Engineer: The target is a response regulatory domain-containing protein from Flexistipes: MKILLVDDEKHFKNIFSILSRKYKFQFECAENIKEAIRLIKLHNFDLAVIDYSLPDGNGTELNRFIKLNHPSLKTALSTGYTDMVENTANGDFDYYIRKDRIVLFMEKHLNN

The starting binder is a nanobody, numbered sequentially: EVQLVESGGGLVQAGGSLRLSCVASGISISDSLMAWYRQPPGNERDWVATIIDGRLFYADSVKGRFTVSRDNAKNTLYLQMNSLEPEDTATYYCWDSDRKIWGQGTLVTVSS

Modelled complex:
Amino acid sequence: MKILLVDDEKHFKNIFSILSRKYKFQFECAENIKEAIRLIKLHNFDLAVIDYSLPDGNGTELNRFIKLNHPSLKTALSTGYTDMVENTANGDFDYYIRKDRIVLFMEKHLNN
Amino acid sequence: EVQLVESGGGLVQAGGSLRLSCVASGISISDSLMAWYRQPPGNERDWVATIIDGRLFYADSVKGRFTVSRDNAKNTLYLQMNSLEPEDTATYYCWDSDRKIWGQGTLVTVSS
């Protein structure tokens, strides 16, 4: 299983690195939408875990690109408290995750 | 107003211990994804430790020496630092990932 993490916070990269060794998955990390699109064109990902707030836009913009150009790539929106109320209505994501539950989501998803 | 205030830093000899505190106001830390970062002099902020989903994650450089904990009643995140080394010299920051807010930092200087 190959996962794309789209998040600019260092602790998520490090946590995914720990989880990838424990659960034996591969992952790449993009810190912005432009880098994420580049990686999607180069690799076959099974799941993209996408932060809503990114330096060059929001996660819904990336999701629209994915749904149009790579429809088999599953997407999960990772949102903080301040993002959830006003911005989740715009998404057509396969999964919606609270940021503080991302480890539980990954463990459940990878064990299926 | 959301605010994070670190304290407990100071000058300590190598092999010594310090306990850092991060007091939050305007939010409940039990509902927030919280982390410790540090910035060595002249360097980028590096990840130290995260509490997420009841799990504890540590950078390799501090694992076994540092312990993160929280006291929800006091709305306070702690970092217990043991067996301190000169390489641990840095300004230590508390981070709220949900709101993307840093504290002001507390300086730790470890002398040989």
């Amino acid at each position: 299983m190959k996962i794309l993490l789209v998040d600019d916070e260092k602790h998520f990269k490090n946590i995914f690195s720990i989880l990838s060794r424990k659960y034996k998955f591969q992952f790449e990390c993009a810190e912005n939408i432009k880098e994420a699109i580049r990686l999607i064109k180069l690799h076959n990902f099974d799941l993209a875990v996408i932060d809503y707030s990114l330096p060059d836009g929001n996660g819904t913009e990336l999701n629209r690109f994915i749904k149009l150009n790579h429809p088999s790539l599953k997407t999960a929106l990772s949102t903080g408290y301040t993002d959830m109320v006003e911005n989740t209505a715009n998404g057509d994501f396969d999964y919606y995750i609270r940021k503080d539950r991302i480890v539980l989501f990954m463990e459940k998803h990878l064990n299926n | 107003e959301v605010q994070l205030v670190e304290s407990g830093g100071g000058l300590v000899q190598a092999g010594g211990s310090l306990r850092l505190s991060c007091v939050a106001s305007g939010i409940s830390i039990s509902d927030s994804l919280m982390a410790w970062y540090r910035q060595p002099p002249g360097n980028e902020r590096d990840w130290v430790a995260t509490i997420i989903d009841g799990r504890l994650f540590y950078a390799d450089s501090v694992k076994g020496r540092f312990t993160v904990s929280r006291d929800n009643a006091k709305n306070t995140l702690y970092l217990q630092m043991n067996s301190l080394e000169p390489e641990d010299t840095a300004t230590y920051y508390c981070w709220d990932s949900d709101r993307k807010i840093w504290g002001q930092g507390t300086l730790v200087t470890v002398s040989s």

How does it sit?

Analyst: CDR2 covers the target's helical Ile15, Ile18 and Val103, framework residues meet target Lys10 and His11, and CDR3 reaches target loops around Glu9 and Tyr81. All structures and binding effects here are computed, not measured. Each candidate is compared with the best design so far, the reference.

Engineer: Binder Tyr58 grazes target Ile18, Asp98 grazes target Tyr81, and Lys100 salt-bridges target Asp8 and Asp51. How does Tyr58 to Phe, Asp98 to Gly and Lys100 to Leu compare?

Analyst: It falls far short in prediction, with no reliable pose. Losing the salt bridges may contribute.

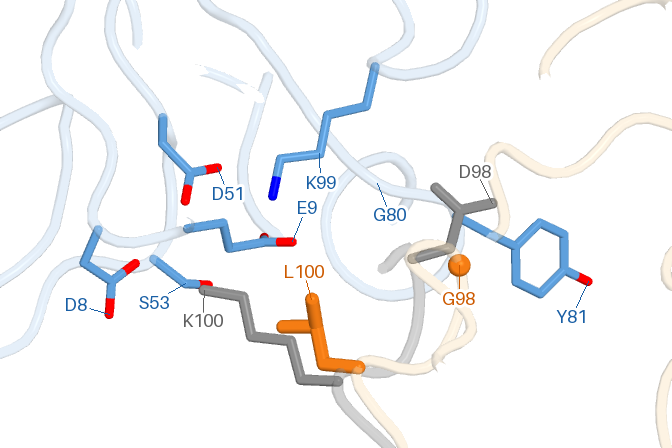
Binder Lys100 to Leu and Asp98 to Gly on the earlier pose near target Asp8 and Tyr81, with old side chains gray, new orange and target blue. In every panel, a dashed line is a polar contact in that particular model; the text goes by what most predictions agree on, which may be fewer bonds.

Engineer: Binder Arg55 in CDR2 salt-bridges target Glu107. What's the outcome of Arg55 to Tyr?

Analyst: A large predicted reduction, and the pose becomes uncertain. Neutral tyrosine presumably cannot replace the charge pair.

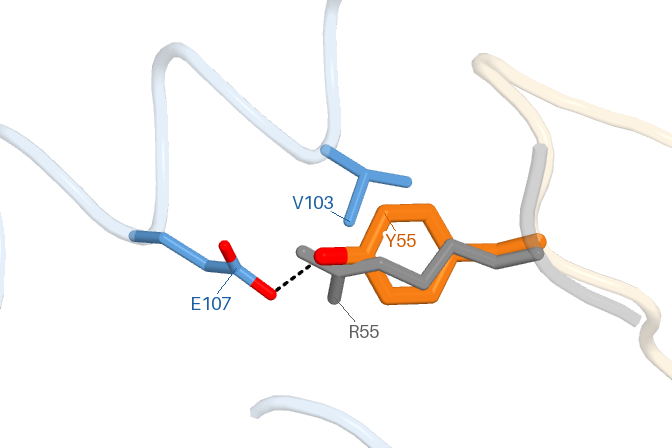
Binder Arg55 to Tyr beside target Val103 and Glu107.

Engineer: Binder Ala35 brushes target His11, and Trp95 hydrogen-bonds target Glu9. Is binding lower or higher after Ala35 to Glu, Trp95 to Ser and Lys100 to Gln?

Analyst: Much lower, as modelled, without a dependable pose. Adding acid and removing a base probably suits this acidic patch poorly.

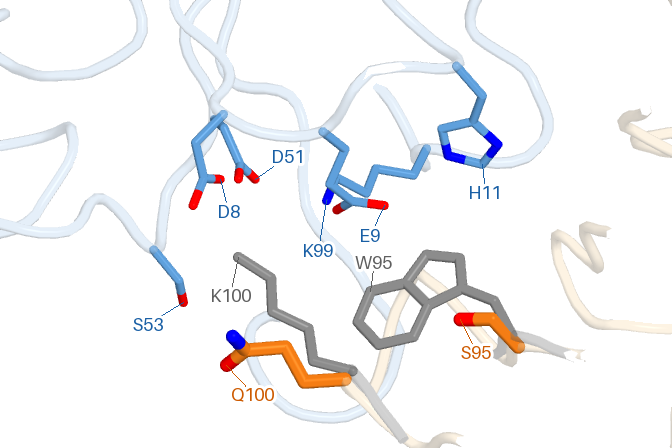
Binder Lys100 to Gln and Trp95 to Ser on the earlier pose, near target Asp8 and Glu9.

Engineer: Binder Leu33 rests on target Phe12, Phe57 covers target Ile15 and Ile18, and Ser97 hydrogen-bonds target Glu9. Does Leu33 to Glu, Phe57 to Glu and Ser97 to Arg give better affinity?

Analyst: No, far poorer predicted affinity, and no trustworthy placement. Burying charges against hydrophobic residues is a likely cost.

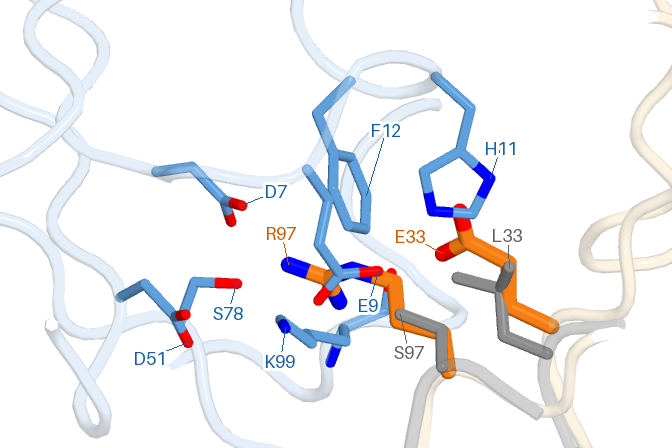
Binder Leu33 to Glu and Ser97 to Arg on the earlier pose, near target Glu9 and Phe12.

Engineer: Binder Leu33 also touches target Lys99 and Asp100, while Asp98 skims the target's Tyr81 loop. Is Leu33 to His with Asp98 to Arg favourable?

Analyst: Unfavourable in prediction. The histidine hydrogen-bonds target His11, and the arginine pairs with target Asp100 but approaches target Arg98. Lost framework bonds to target Lys10 may outweigh the gains.

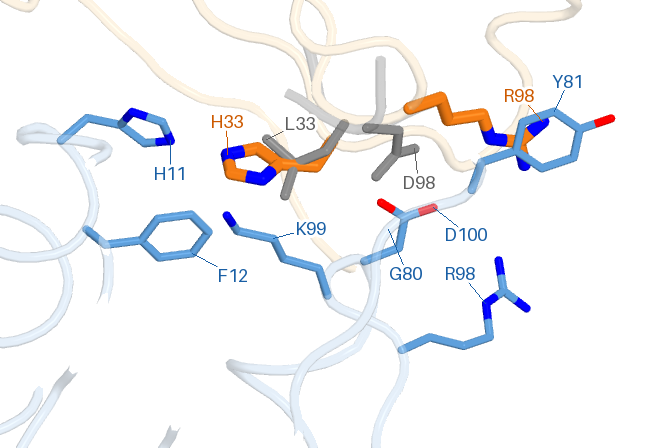
Binder Leu33 to His and Asp98 to Arg near target His11, Arg98 and Asp100.

Engineer: Binder Ser32 has no steady contact, and Arg99 leans on target Tyr81. Evaluate Ser32 to Ala with Arg99 to Met.

Analyst: Predicted affinity increases, making this the reference. Neither new residue holds a steady contact, but binder Asp98 now settles against target Tyr81, which may help.

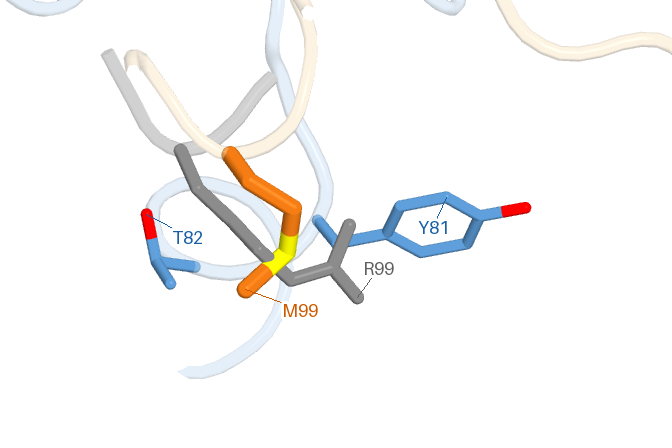
Binder Arg99 to Met near target Tyr81 and Thr82.

Engineer: Binder Asp98 now also lies near the like-charged target Asp100. How does Asp98 to Gln compare?

Analyst: It is predicted to fall short. Glutamine only grazes target Tyr81, and binder Trp95 loses its hydrogen bond to target Glu9. The longer side chain may unsettle CDR3.

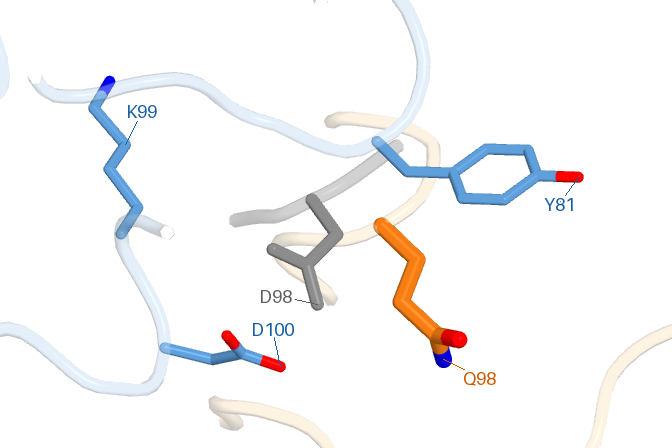
Binder Asp98 to Gln near target Tyr81 and Asp100.

Engineer: With binder Arg55 on target Glu107 and Asp98 on target Tyr81, what comes of Arg55 to Tyr plus Asp98 to Asn?

Analyst: A large computed reduction. Asparagine hydrogen-bonds target Thr82 and Asp100, while tyrosine trades the salt bridge for a hydrogen bond. Tyrosine is the likelier cause, having fared badly alone.

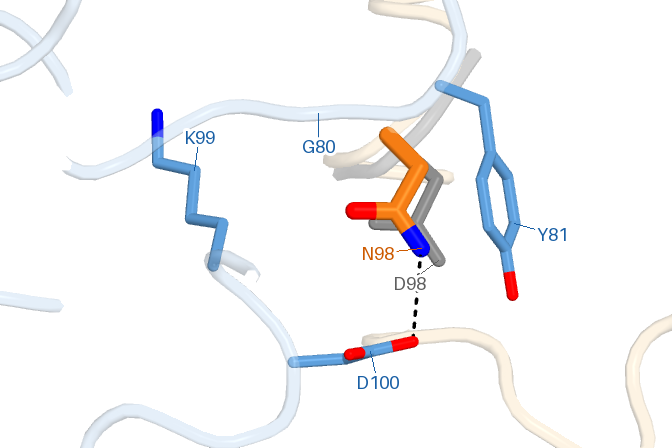
Binder Asp98 to Asn near target Tyr81 and Asp100.

Engineer: Binder Leu33 contacts target Phe12, Ile52 contacts target Val103, and Ser97 bonds to target Glu9. Is binding lower or higher after Leu33 to Asp, Ile52 to Val and Ser97 to Gly?

Analyst: Far lower in prediction, with the pose unresolved. Reduced hydrophobic packing and the missing hydroxyl could both matter.

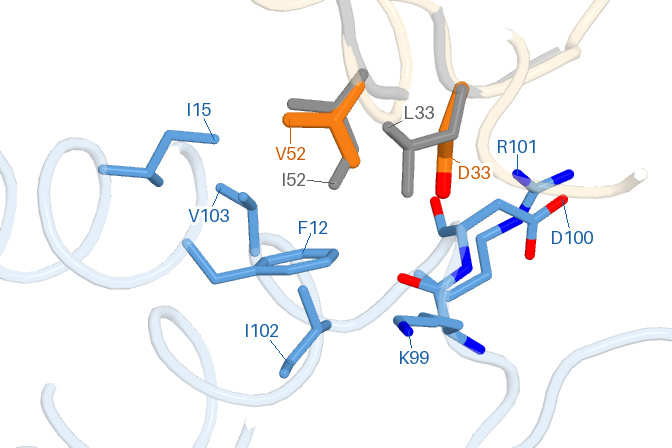
Binder Ile52 to Val and Leu33 to Asp on the earlier pose, near target Phe12 and Val103.

Engineer: Does Asp98 to Val, at the binder's contact with target Tyr81, give better affinity?

Analyst: No, about equal predicted affinity, so aspartate stays. Valine hardly reaches target Tyr81; relief from charge repulsion may offset that.

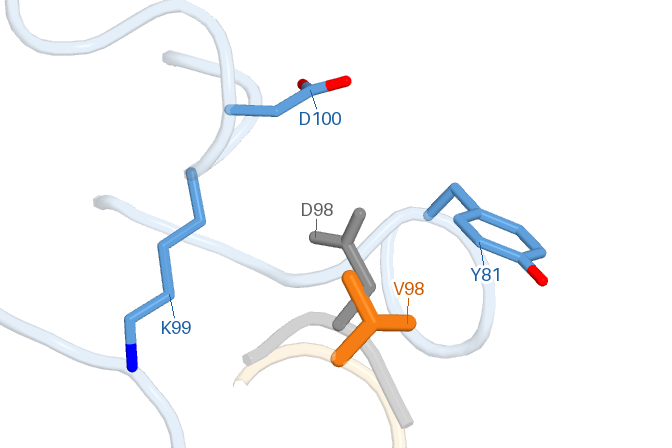
Binder Asp98 to Val near target Tyr81 and Asp100.

Engineer: Binder Asp53 now salt-bridges target Arg101, Phe57 also reaches target Leu19, and Asp98 meets target Tyr81. Is Asp53 to Arg, Phe57 to Leu and Asp98 to Tyr favourable?

Analyst: Strongly unfavourable as computed, with no convincing pose. Repulsion from target Arg101, thinner helix coverage or crowding could each contribute.

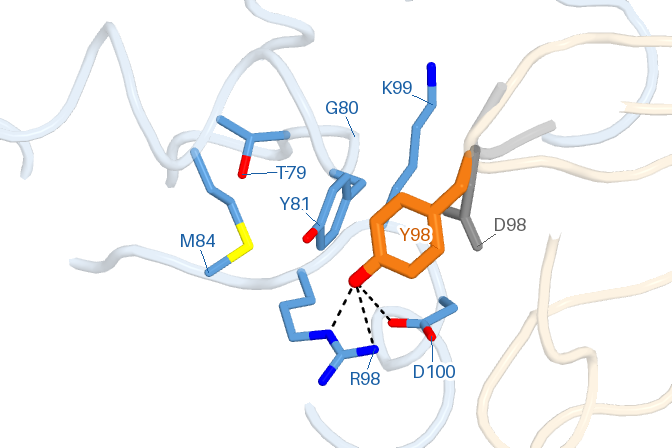
Binder Asp98 to Tyr near target Gly80, Tyr81 and Asp100.

Engineer: Evaluate Leu33 to Asn with Phe57 to Leu, at the binder's contacts with target Phe12 and Ile15.

Analyst: Predicted affinity decreases sharply, and the placement is unreliable. Both mutations plausibly weaken hydrophobic packing.

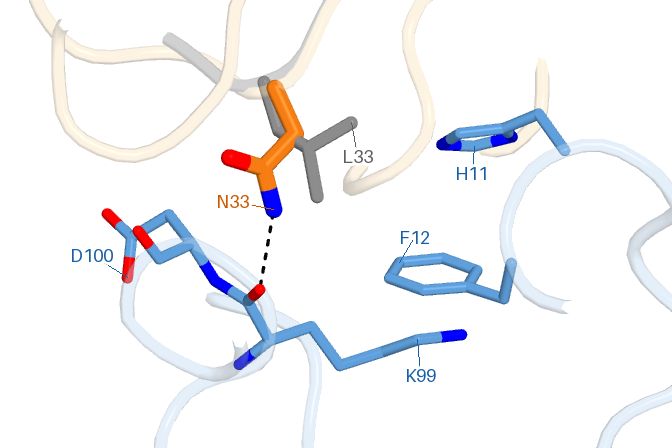
Binder Leu33 to Asn near target His11 and Phe12.

Engineer: Binder Asp31 in CDR1 just brushes target Asp100. How does Asp31 to Arg compare?

Analyst: It is predicted to outperform the reference, and replaces it. The arginine lies near target Arg98 and Arg101, both like charges, so its contacts don't explain the gain.

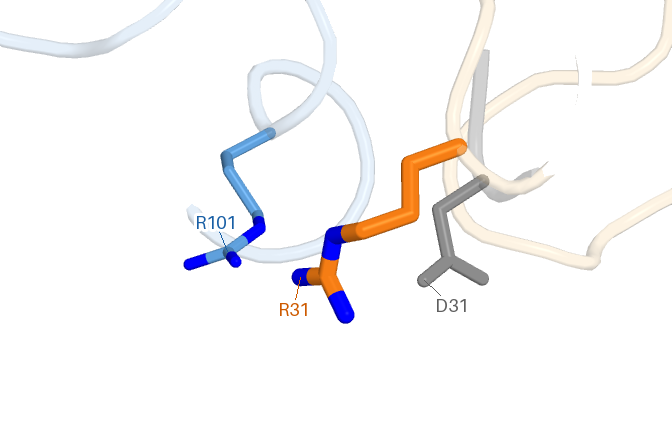
Binder Asp31 to Arg near target Arg101.

Engineer: Binder Leu33, Tyr58 and Asp98 meet target Phe12, Ile18 and Tyr81, respectively. What's the outcome of Leu33 to Phe, Tyr58 to Phe and Asp98 to Thr?

Analyst: A predicted reduction. Each keeps its partners, but hydrogen bonds to target Lys10 and Glu9 disappear elsewhere. Extra bulk at binder position 33 may shift the fit.

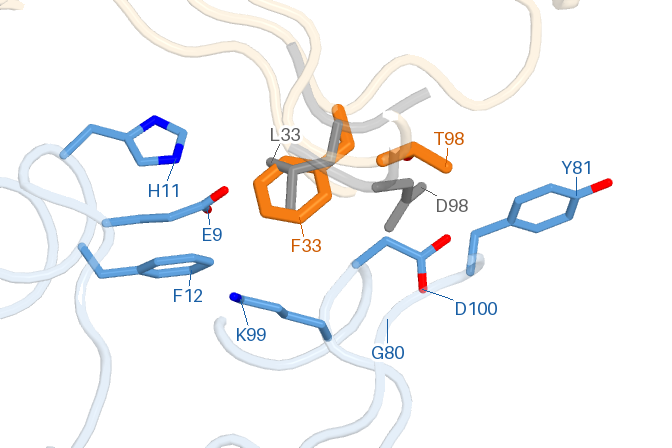
Binder Leu33 to Phe and Asp98 to Thr near target Phe12 and Tyr81.

Engineer: Binder Tyr58 scarcely touches target Ile18. Is binding lower or higher after Tyr58 to Arg?

Analyst: Much lower, as modelled. Arginine touches just as little, and bonds to target His11 rearrange. The contacts leave so large a drop unexplained.

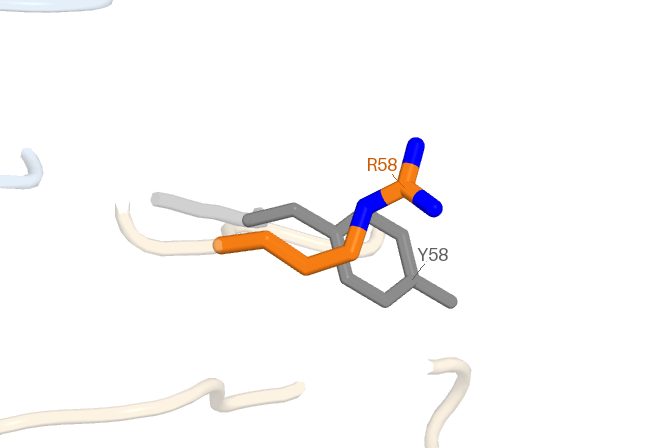
Binder Tyr58 to Arg, with no target residue close enough to draw.

Engineer: Binder Ala35 now sits against target His11. Does Ala35 to Thr give better affinity?

Analyst: No, about equal in prediction, so alanine stays. Threonine keeps the contact, and binder Tyr37 gains a hydrogen bond to target His11 as Thr50 loses one, apparently an even trade.

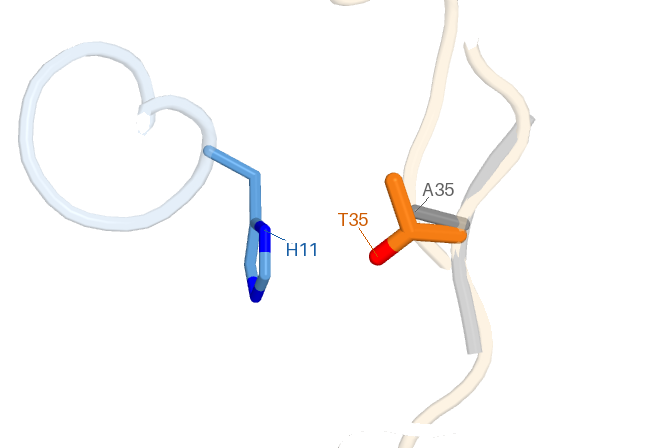
Binder Ala35 to Thr beside target His11.

Engineer: Binder Asp53 pairs with target Arg101, Asp98 rests on target Tyr81, and Lys100, now without its salt bridges, lies near target Lys99. Is Asp53 to Asn, Asp98 to Asn and Lys100 to Arg favourable?

Analyst: Favourable in prediction, and it becomes the reference. Binder Asn53 gives up the salt bridge, Asn98 adds a backbone hydrogen bond to target Thr82, and Arg100 salt-bridges target Asp8 and Glu9. Arginine's broad charged tip may suit those acids, though no mutation is isolated.

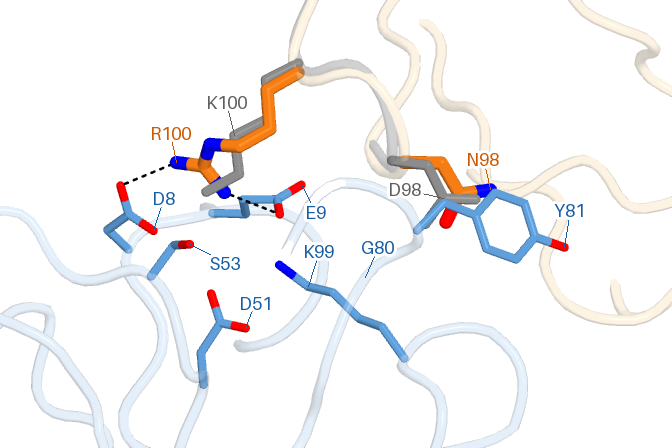
Binder Lys100 to Arg and Asp98 to Asn near target Asp8, Glu9 and Tyr81.

Engineer: Binder Leu33 lies on target Phe12, and Asn98 holds target Tyr81 and Thr82. Evaluate Leu33 to Tyr with Asn98 to Phe.

Analyst: Predicted affinity decreases greatly. Tyrosine gains a hydrogen bond to target Glu9, but the bonds to target Thr82 and Lys10 vanish. The bulky rings may displace the framework.

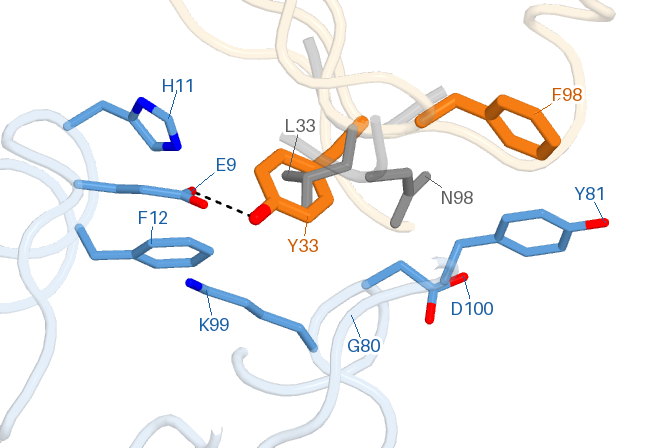
Binder Leu33 to Tyr and Asn98 to Phe near target Glu9, Phe12 and Tyr81.

Engineer: Which design comes out best?

Analyst: The one carrying Asp31 to Arg, Ser32 to Ala, Asp53 to Asn, Asp98 to Asn, Arg99 to Met and Lys100 to Arg. Its predicted binding is far better than the start's, with a confident interface: EVQLVESGGGLVQAGGSLRLSCVASGISISRALMAWYRQPPGNERDWVATIINGRLFYADSVKGRFTVSRDNAKNTLYLQMNSLEPEDTATYYCWDSNMRIWGQGTLVTVSS

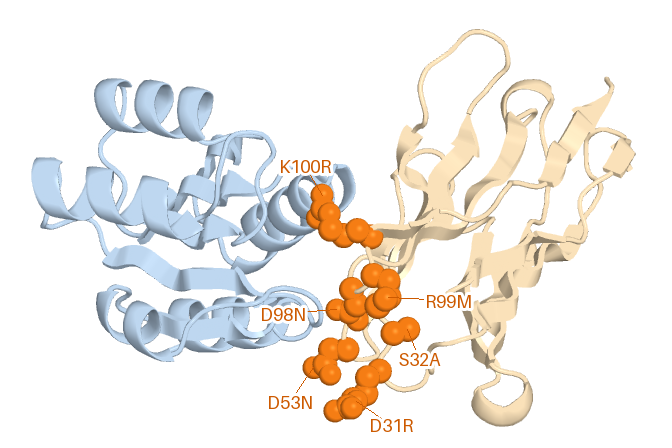
The final complex, target pale blue and binder pale orange, with changed side chains as orange spheres.

Engineer: What does this target want from a binder?

Analyst: The predictions favor hydrophobic cover from binder Leu33 on target Phe12, Ile52 on target Val103, and Phe57 on target Ile15, Ile18 and Leu19. They favor positive charge from binder Arg55 at target Glu107 and Arg100 at target Asp8 and Glu9. Binder Trp95 and Ser97 supply hydrogen bonds to target Glu9, compact Asn98 fits the target's Tyr81 loop, and the framework holds target Lys10 and His11. Arginine is also favored at binder position 31, for unclear reasons.

On the binder, avoid tyrosine at 55 and arginine at 58. Polar or aromatic replacements at 33, smaller residues at 57, bulky ones at 98 and neutral ones at 100 also look costly, though that evidence comes largely from combined mutations.